# Tuning a nanobody against Hsp15

The target is Hsp15, a ribosome-associated heat shock protein from Caulobacteraceae. The nanobody's site spans several of its strands and the neighboring loops, a surface that mixes hydrophobic and charged side chains.

Target sequence: MSDLGLMATSASCRVDVWLWRARFVKTRSLAAALVERGAVRLTHQGRQVRLDKPSRCVHPGDSLVFSLNERITAVRIEALGERRGPPSEARALYSPLDVVDPG

Starting nanobody: EVQLVESGGGLVQPGRSLTLSCAASGFTSSIDLMGWYRQAPGKQRELVAAIISGSTTYADSVKGRFTISRDNAKNSIYLQMNSLRPEDTALYYCAAVSLIYERAYWGQGTQVTVSS

At the start, the binder's D32 and E102 form salt bridges with target R41 and R76, respectively, while binder L33, L47 and A50 gather around target I72. Every structure described here, like every gain, loss or tie, is computed rather than measured.

1. S53G in CDR2 and A104V in CDR3 together rank far worse than the start. Binder S53 originally grazes target G38 and R41, and A104 rests on target V99. The variant has no reliable placement on the target, and this pair alone cannot show which substitution is responsible.

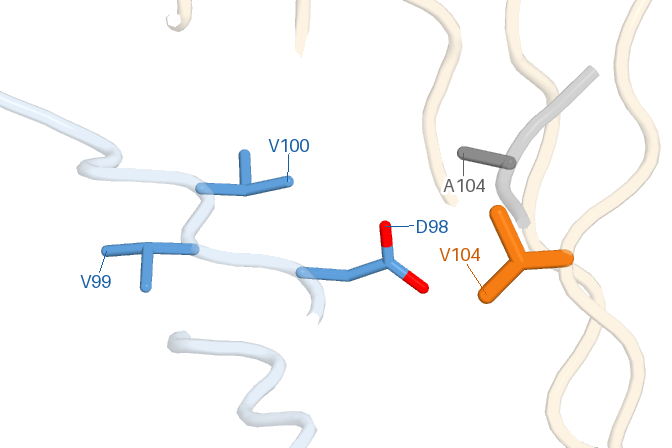
A104V beside target D98, V99 and V100, with the old side chain gray, the new one orange and target residues blue. These views use one predicted model apiece and draw its polar contacts as dashes; the text counts only contacts that most of the models share.

2. With L99D and R103K, both in CDR3, the design scores far below the start. L99 lies against target R41, L42, T43, S63, L64 and V65, whereas R103 has no consistent partner. No dependable pose emerges, plausibly because a charged aspartate is costly to bury where leucine sits.

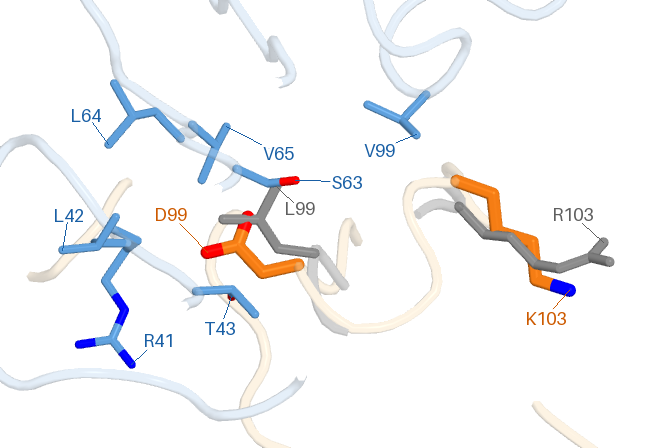
L99D and R103K overlaid on the earlier pose, near target T43, V65 and V99.

3. S53G alone is predicted to weaken binding greatly, so it is damaging even without A104V. Serine's faint contact with target G38 and R41 hardly explains why the pose becomes uncertain. Glycine may make CDR2 too flexible.

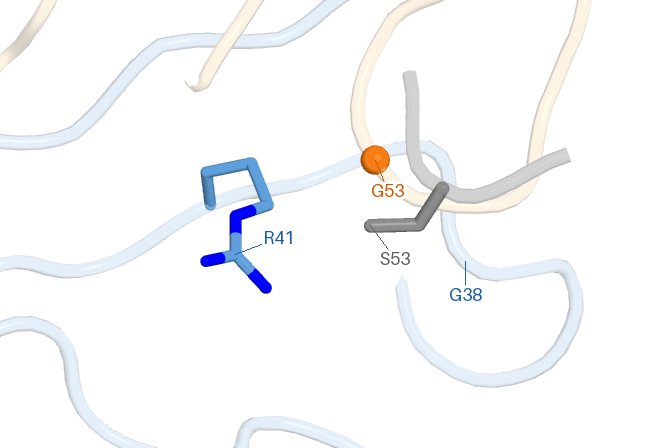
S53G overlaid on the earlier pose, beside target G38 and R41.

4. R103N ranks better and becomes the best design so far. Asparagine brushes target V99, where arginine has no stable contact. Elsewhere, binder S29 and S30 gain backbone hydrogen bonds to target Q48, S53 settles against target G38, and L99 leaves target R41 and L42. The benefit may come from this resettling of the loops.

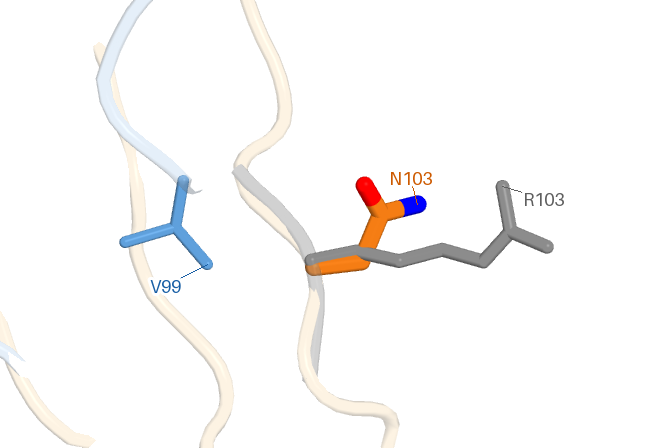
R103N next to target V99.

5. Adding E102I in CDR3 puts the design far below the R103N version. Isoleucine cannot replace glutamate's salt bridge to target R76, and the binder's position becomes uncertain. This short, branched side chain may offer too little packing in exchange.

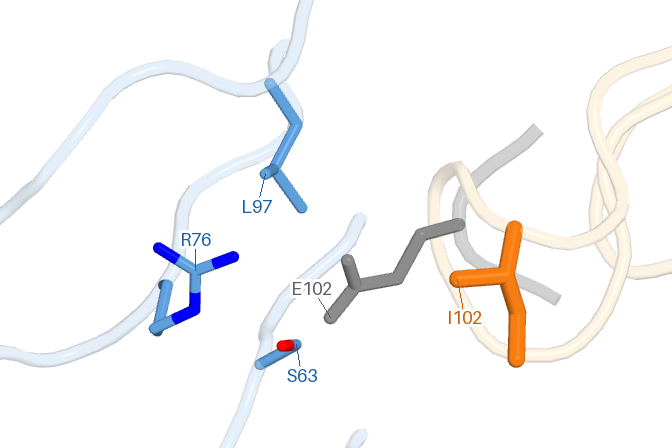
E102I with target S63, R76 and L97.

6. L99F ranks far worse than the best design so far. Leucine fits against target T43, S63, L64 and V65, but phenylalanine yields no convincing complex. Both are hydrophobic, which suggests that size and shape matter here.

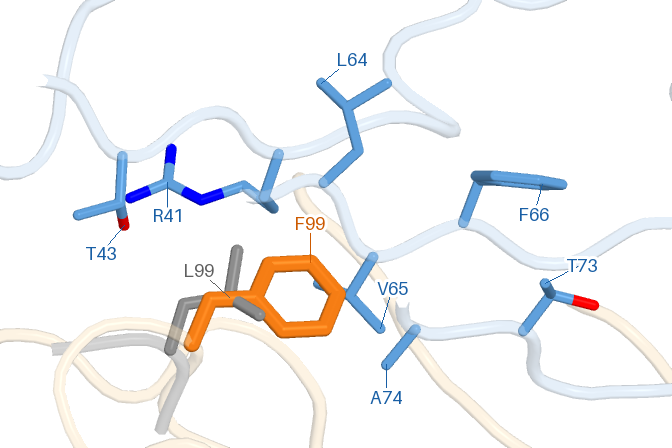
L99F overlaid on the earlier pose, among target T43, L64, V65 and A74.

7. For I100Y in CDR3, the prediction is much weaker binding. Isoleucine leans on target Q48, while tyrosine only skims target G46. Binder S29 loses its hydrogen bond to target Q48, and S53 leaves target G38. New contacts from S53 and L99 to target R41 apparently do not compensate.

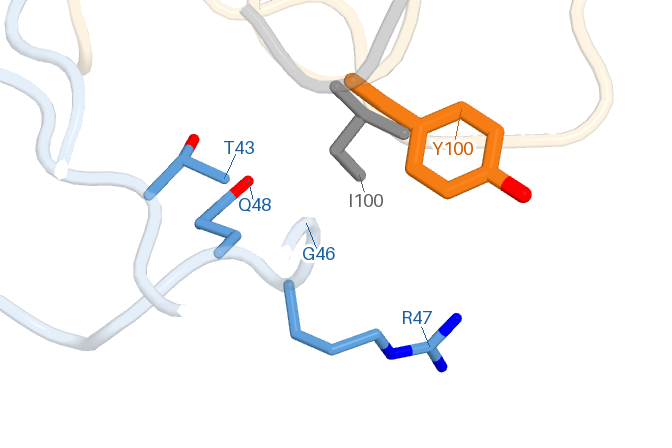
I100Y near target T43, G46, R47 and Q48.

8. The pair S53H and L99V scores far below the best design so far. Histidine trades target G38 for packing and a hydrogen bond with target R50. Valine keeps target T43 and V65 and reaches L97, but loses S63 and L64. A poorer fit on that strand could outweigh the contacts gained, though either substitution may be responsible.

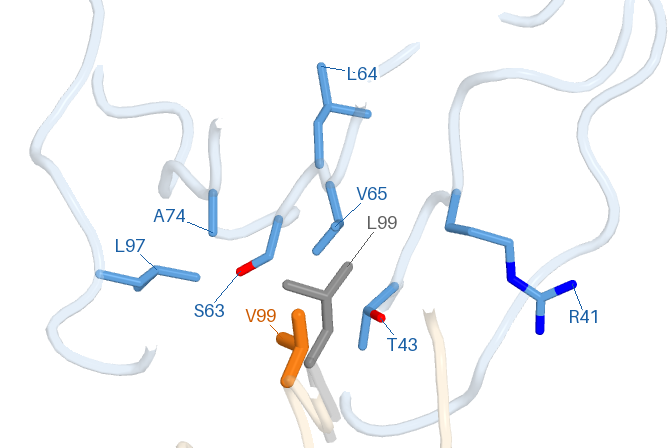
L99V with target T43, S63, L64, V65 and L97.

9. Combining A50W in CDR2 with I100T ranks far worse. Beforehand, A50 touches target I72 and I100 touches target Q48; afterward, the binder cannot be placed reliably. Tryptophan may overcrowd the space around target I72, or threonine may supply too little nonpolar surface.

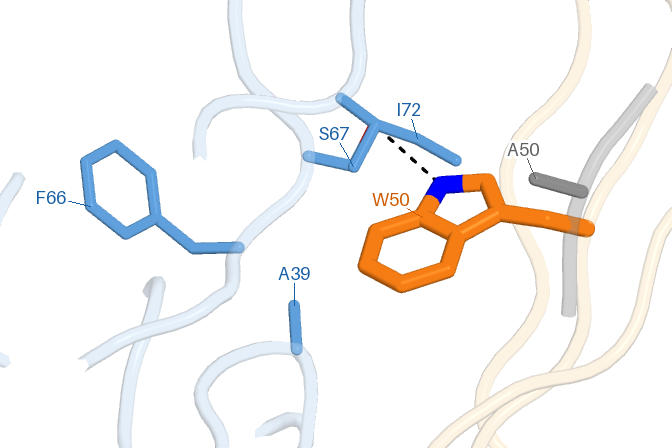
A50W near target A39, F66, S67 and I72.

10. T28I in CDR1 and E102W are together predicted to strengthen binding, and both join R103N in the best design so far. Tryptophan gives up the salt bridge but spreads across target V75, R76, P96 and L97; a broad aromatic ring suits both nonpolar residues and arginine's flat end. Binder L33 and V97 also gain contact with target V65. Position 28 has no lasting contact before or after, so W102 is the likelier contributor, although it is not tested alone.

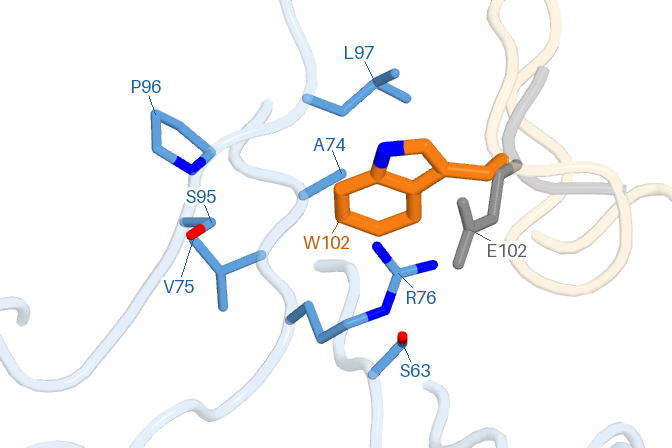
E102W with target V75, R76, P96 and L97.

11. Y58F in CDR2 plus I100L ranks about level with the best design so far, and neither is kept. Either ring at position 58 only grazes target E70, so the hydroxyl seems dispensable. Leucine at 100 meets target G46 instead of Q48, suggesting that a similar aliphatic side chain is tolerated.

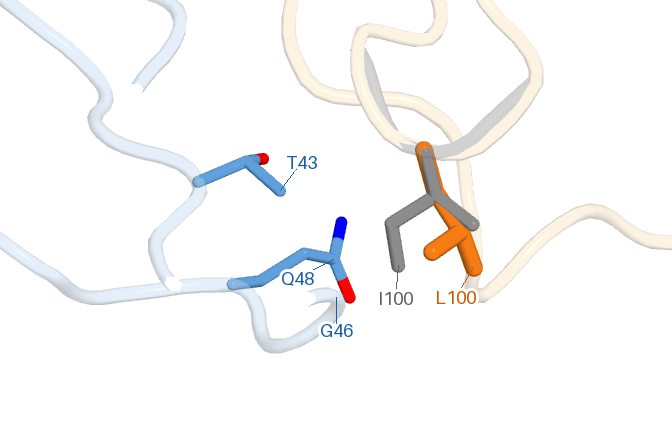
I100L beside target T43, G46 and Q48.

12. Two CDR2 substitutions, S53Y and T57N, score far below the best design so far. Tyrosine gains packing against target R41 and Q48 and a hydrogen bond to the latter, while binder S29 loses its own bond there. Asparagine touches target I72 but lacks threonine's hydrogen bond to target S67. Either lost bond could contribute.

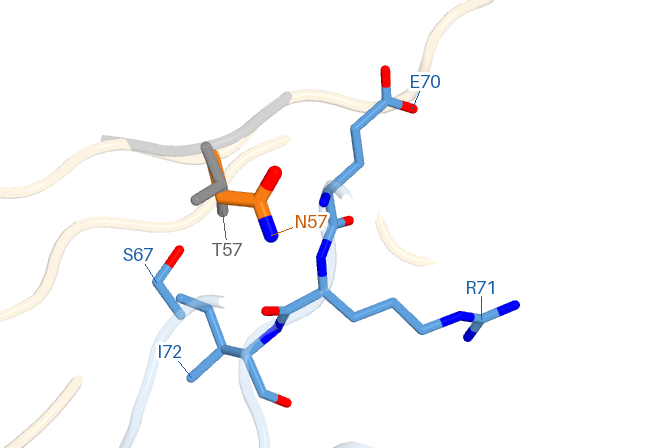
T57N near target S67, E70, R71 and I72, with the old binder overlaid on the new pose.

13. S53D with the reversion W102E ranks worse. Aspartate forms a salt bridge with target R41, but the restored glutamate touches only target L97 and does not recover its bridge to R76. Losing tryptophan's broad contact probably outweighs the new charge pair, though the effects are not separated.

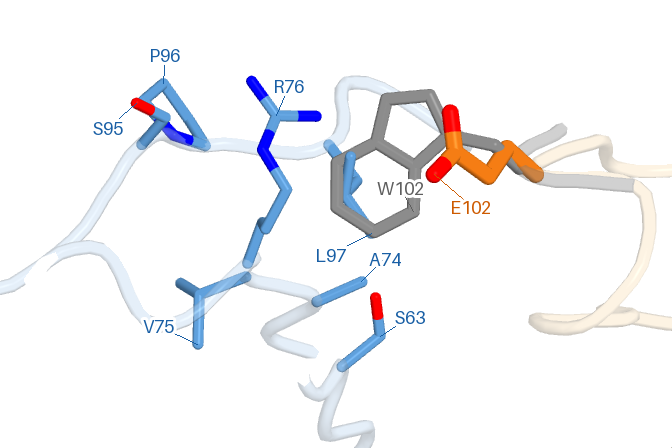
W102E with target V75, R76, P96 and L97.

14. I31T in CDR1 is predicted to weaken binding sharply. Isoleucine makes only glancing contact with target Q48, yet the threonine variant has no trustworthy pose. The contacts do not explain this; I31 may help shape its own loop.

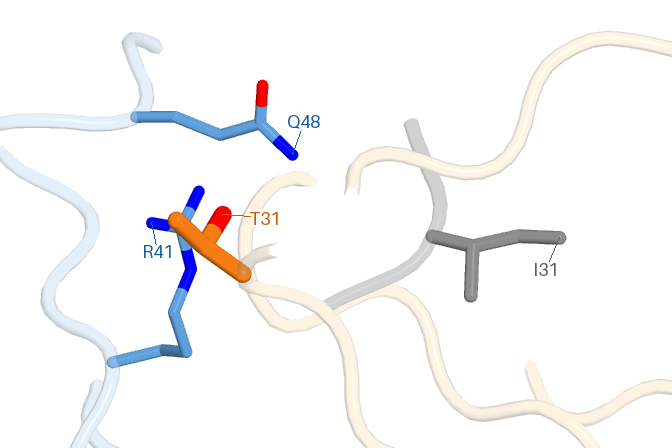
I31T overlaid on the earlier pose, beside target R41 and Q48.

15. A design carrying I31Y and L99N ranks far worse. Its placement is too uncertain to assign contacts. Polar asparagine is probably a poor substitute for leucine against target L64 and V65, but tyrosine could also disturb CDR1.

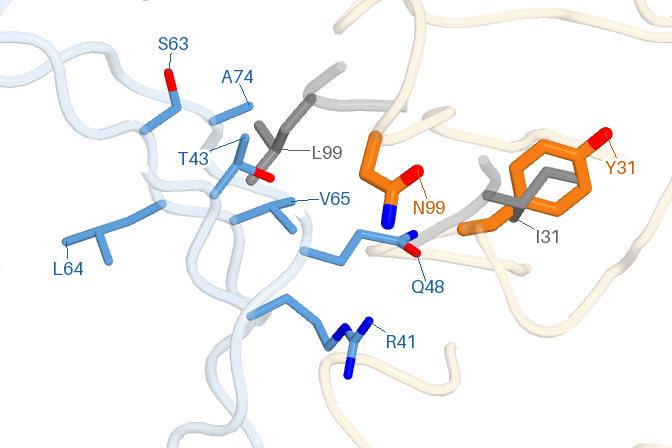
L99N and I31Y overlaid on the earlier pose, near target T43, Q48, L64 and V65.

16. L33F in CDR1 scores below the best design so far. Phenylalanine retains leucine's contacts with target V65 and I72, but binder D32 and V97 lose target V65, and Y37 loses target I72. The larger ring may push its neighbors away, despite added contacts from binder I52 and I100.

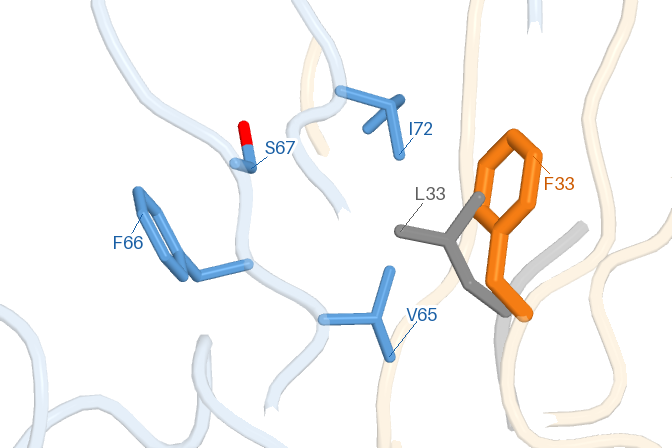
L33F with target V65, F66, S67 and I72.

The best design overall is design 10, which carries T28I, E102W and R103N. It ranks far better than the start, and its interface is predicted with confidence.

Final nanobody: EVQLVESGGGLVQPGRSLTLSCAASGFISSIDLMGWYRQAPGKQRELVAAIISGSTTYADSVKGRFTISRDNAKNSIYLQMNSLRPEDTALYYCAAVSLIYWNAYWGQGTQVTVSS

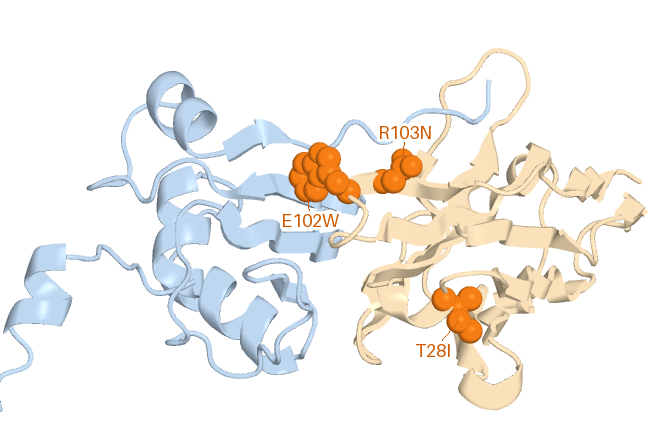
The final complex, with the target pale blue, the binder pale orange and side chains that differ from the start as orange spheres.

Against this target, the predictions favor a closely fitted hydrophobic center: binder L99 against target T43 and S63 through V65, L33 against target V65 and I72, and probably a small residue at 50. They also favor tryptophan at 102, seen alongside I28, to cover target V75, R76, P96 and L97, with asparagine over arginine at 103 and isoleucine or leucine at 100.

Around that center, the favored design keeps polar links from binder D32 to target R41, from S29, S30 and D32 to target Q48, and from T57 to target S67. The predictions disfavor aromatic rings at 33, 99 and 100, isoleucine at 102, and the combinations that put a polar residue at 99. They also favor leaving binder I31 and S53 alone, however little those residues touch the target.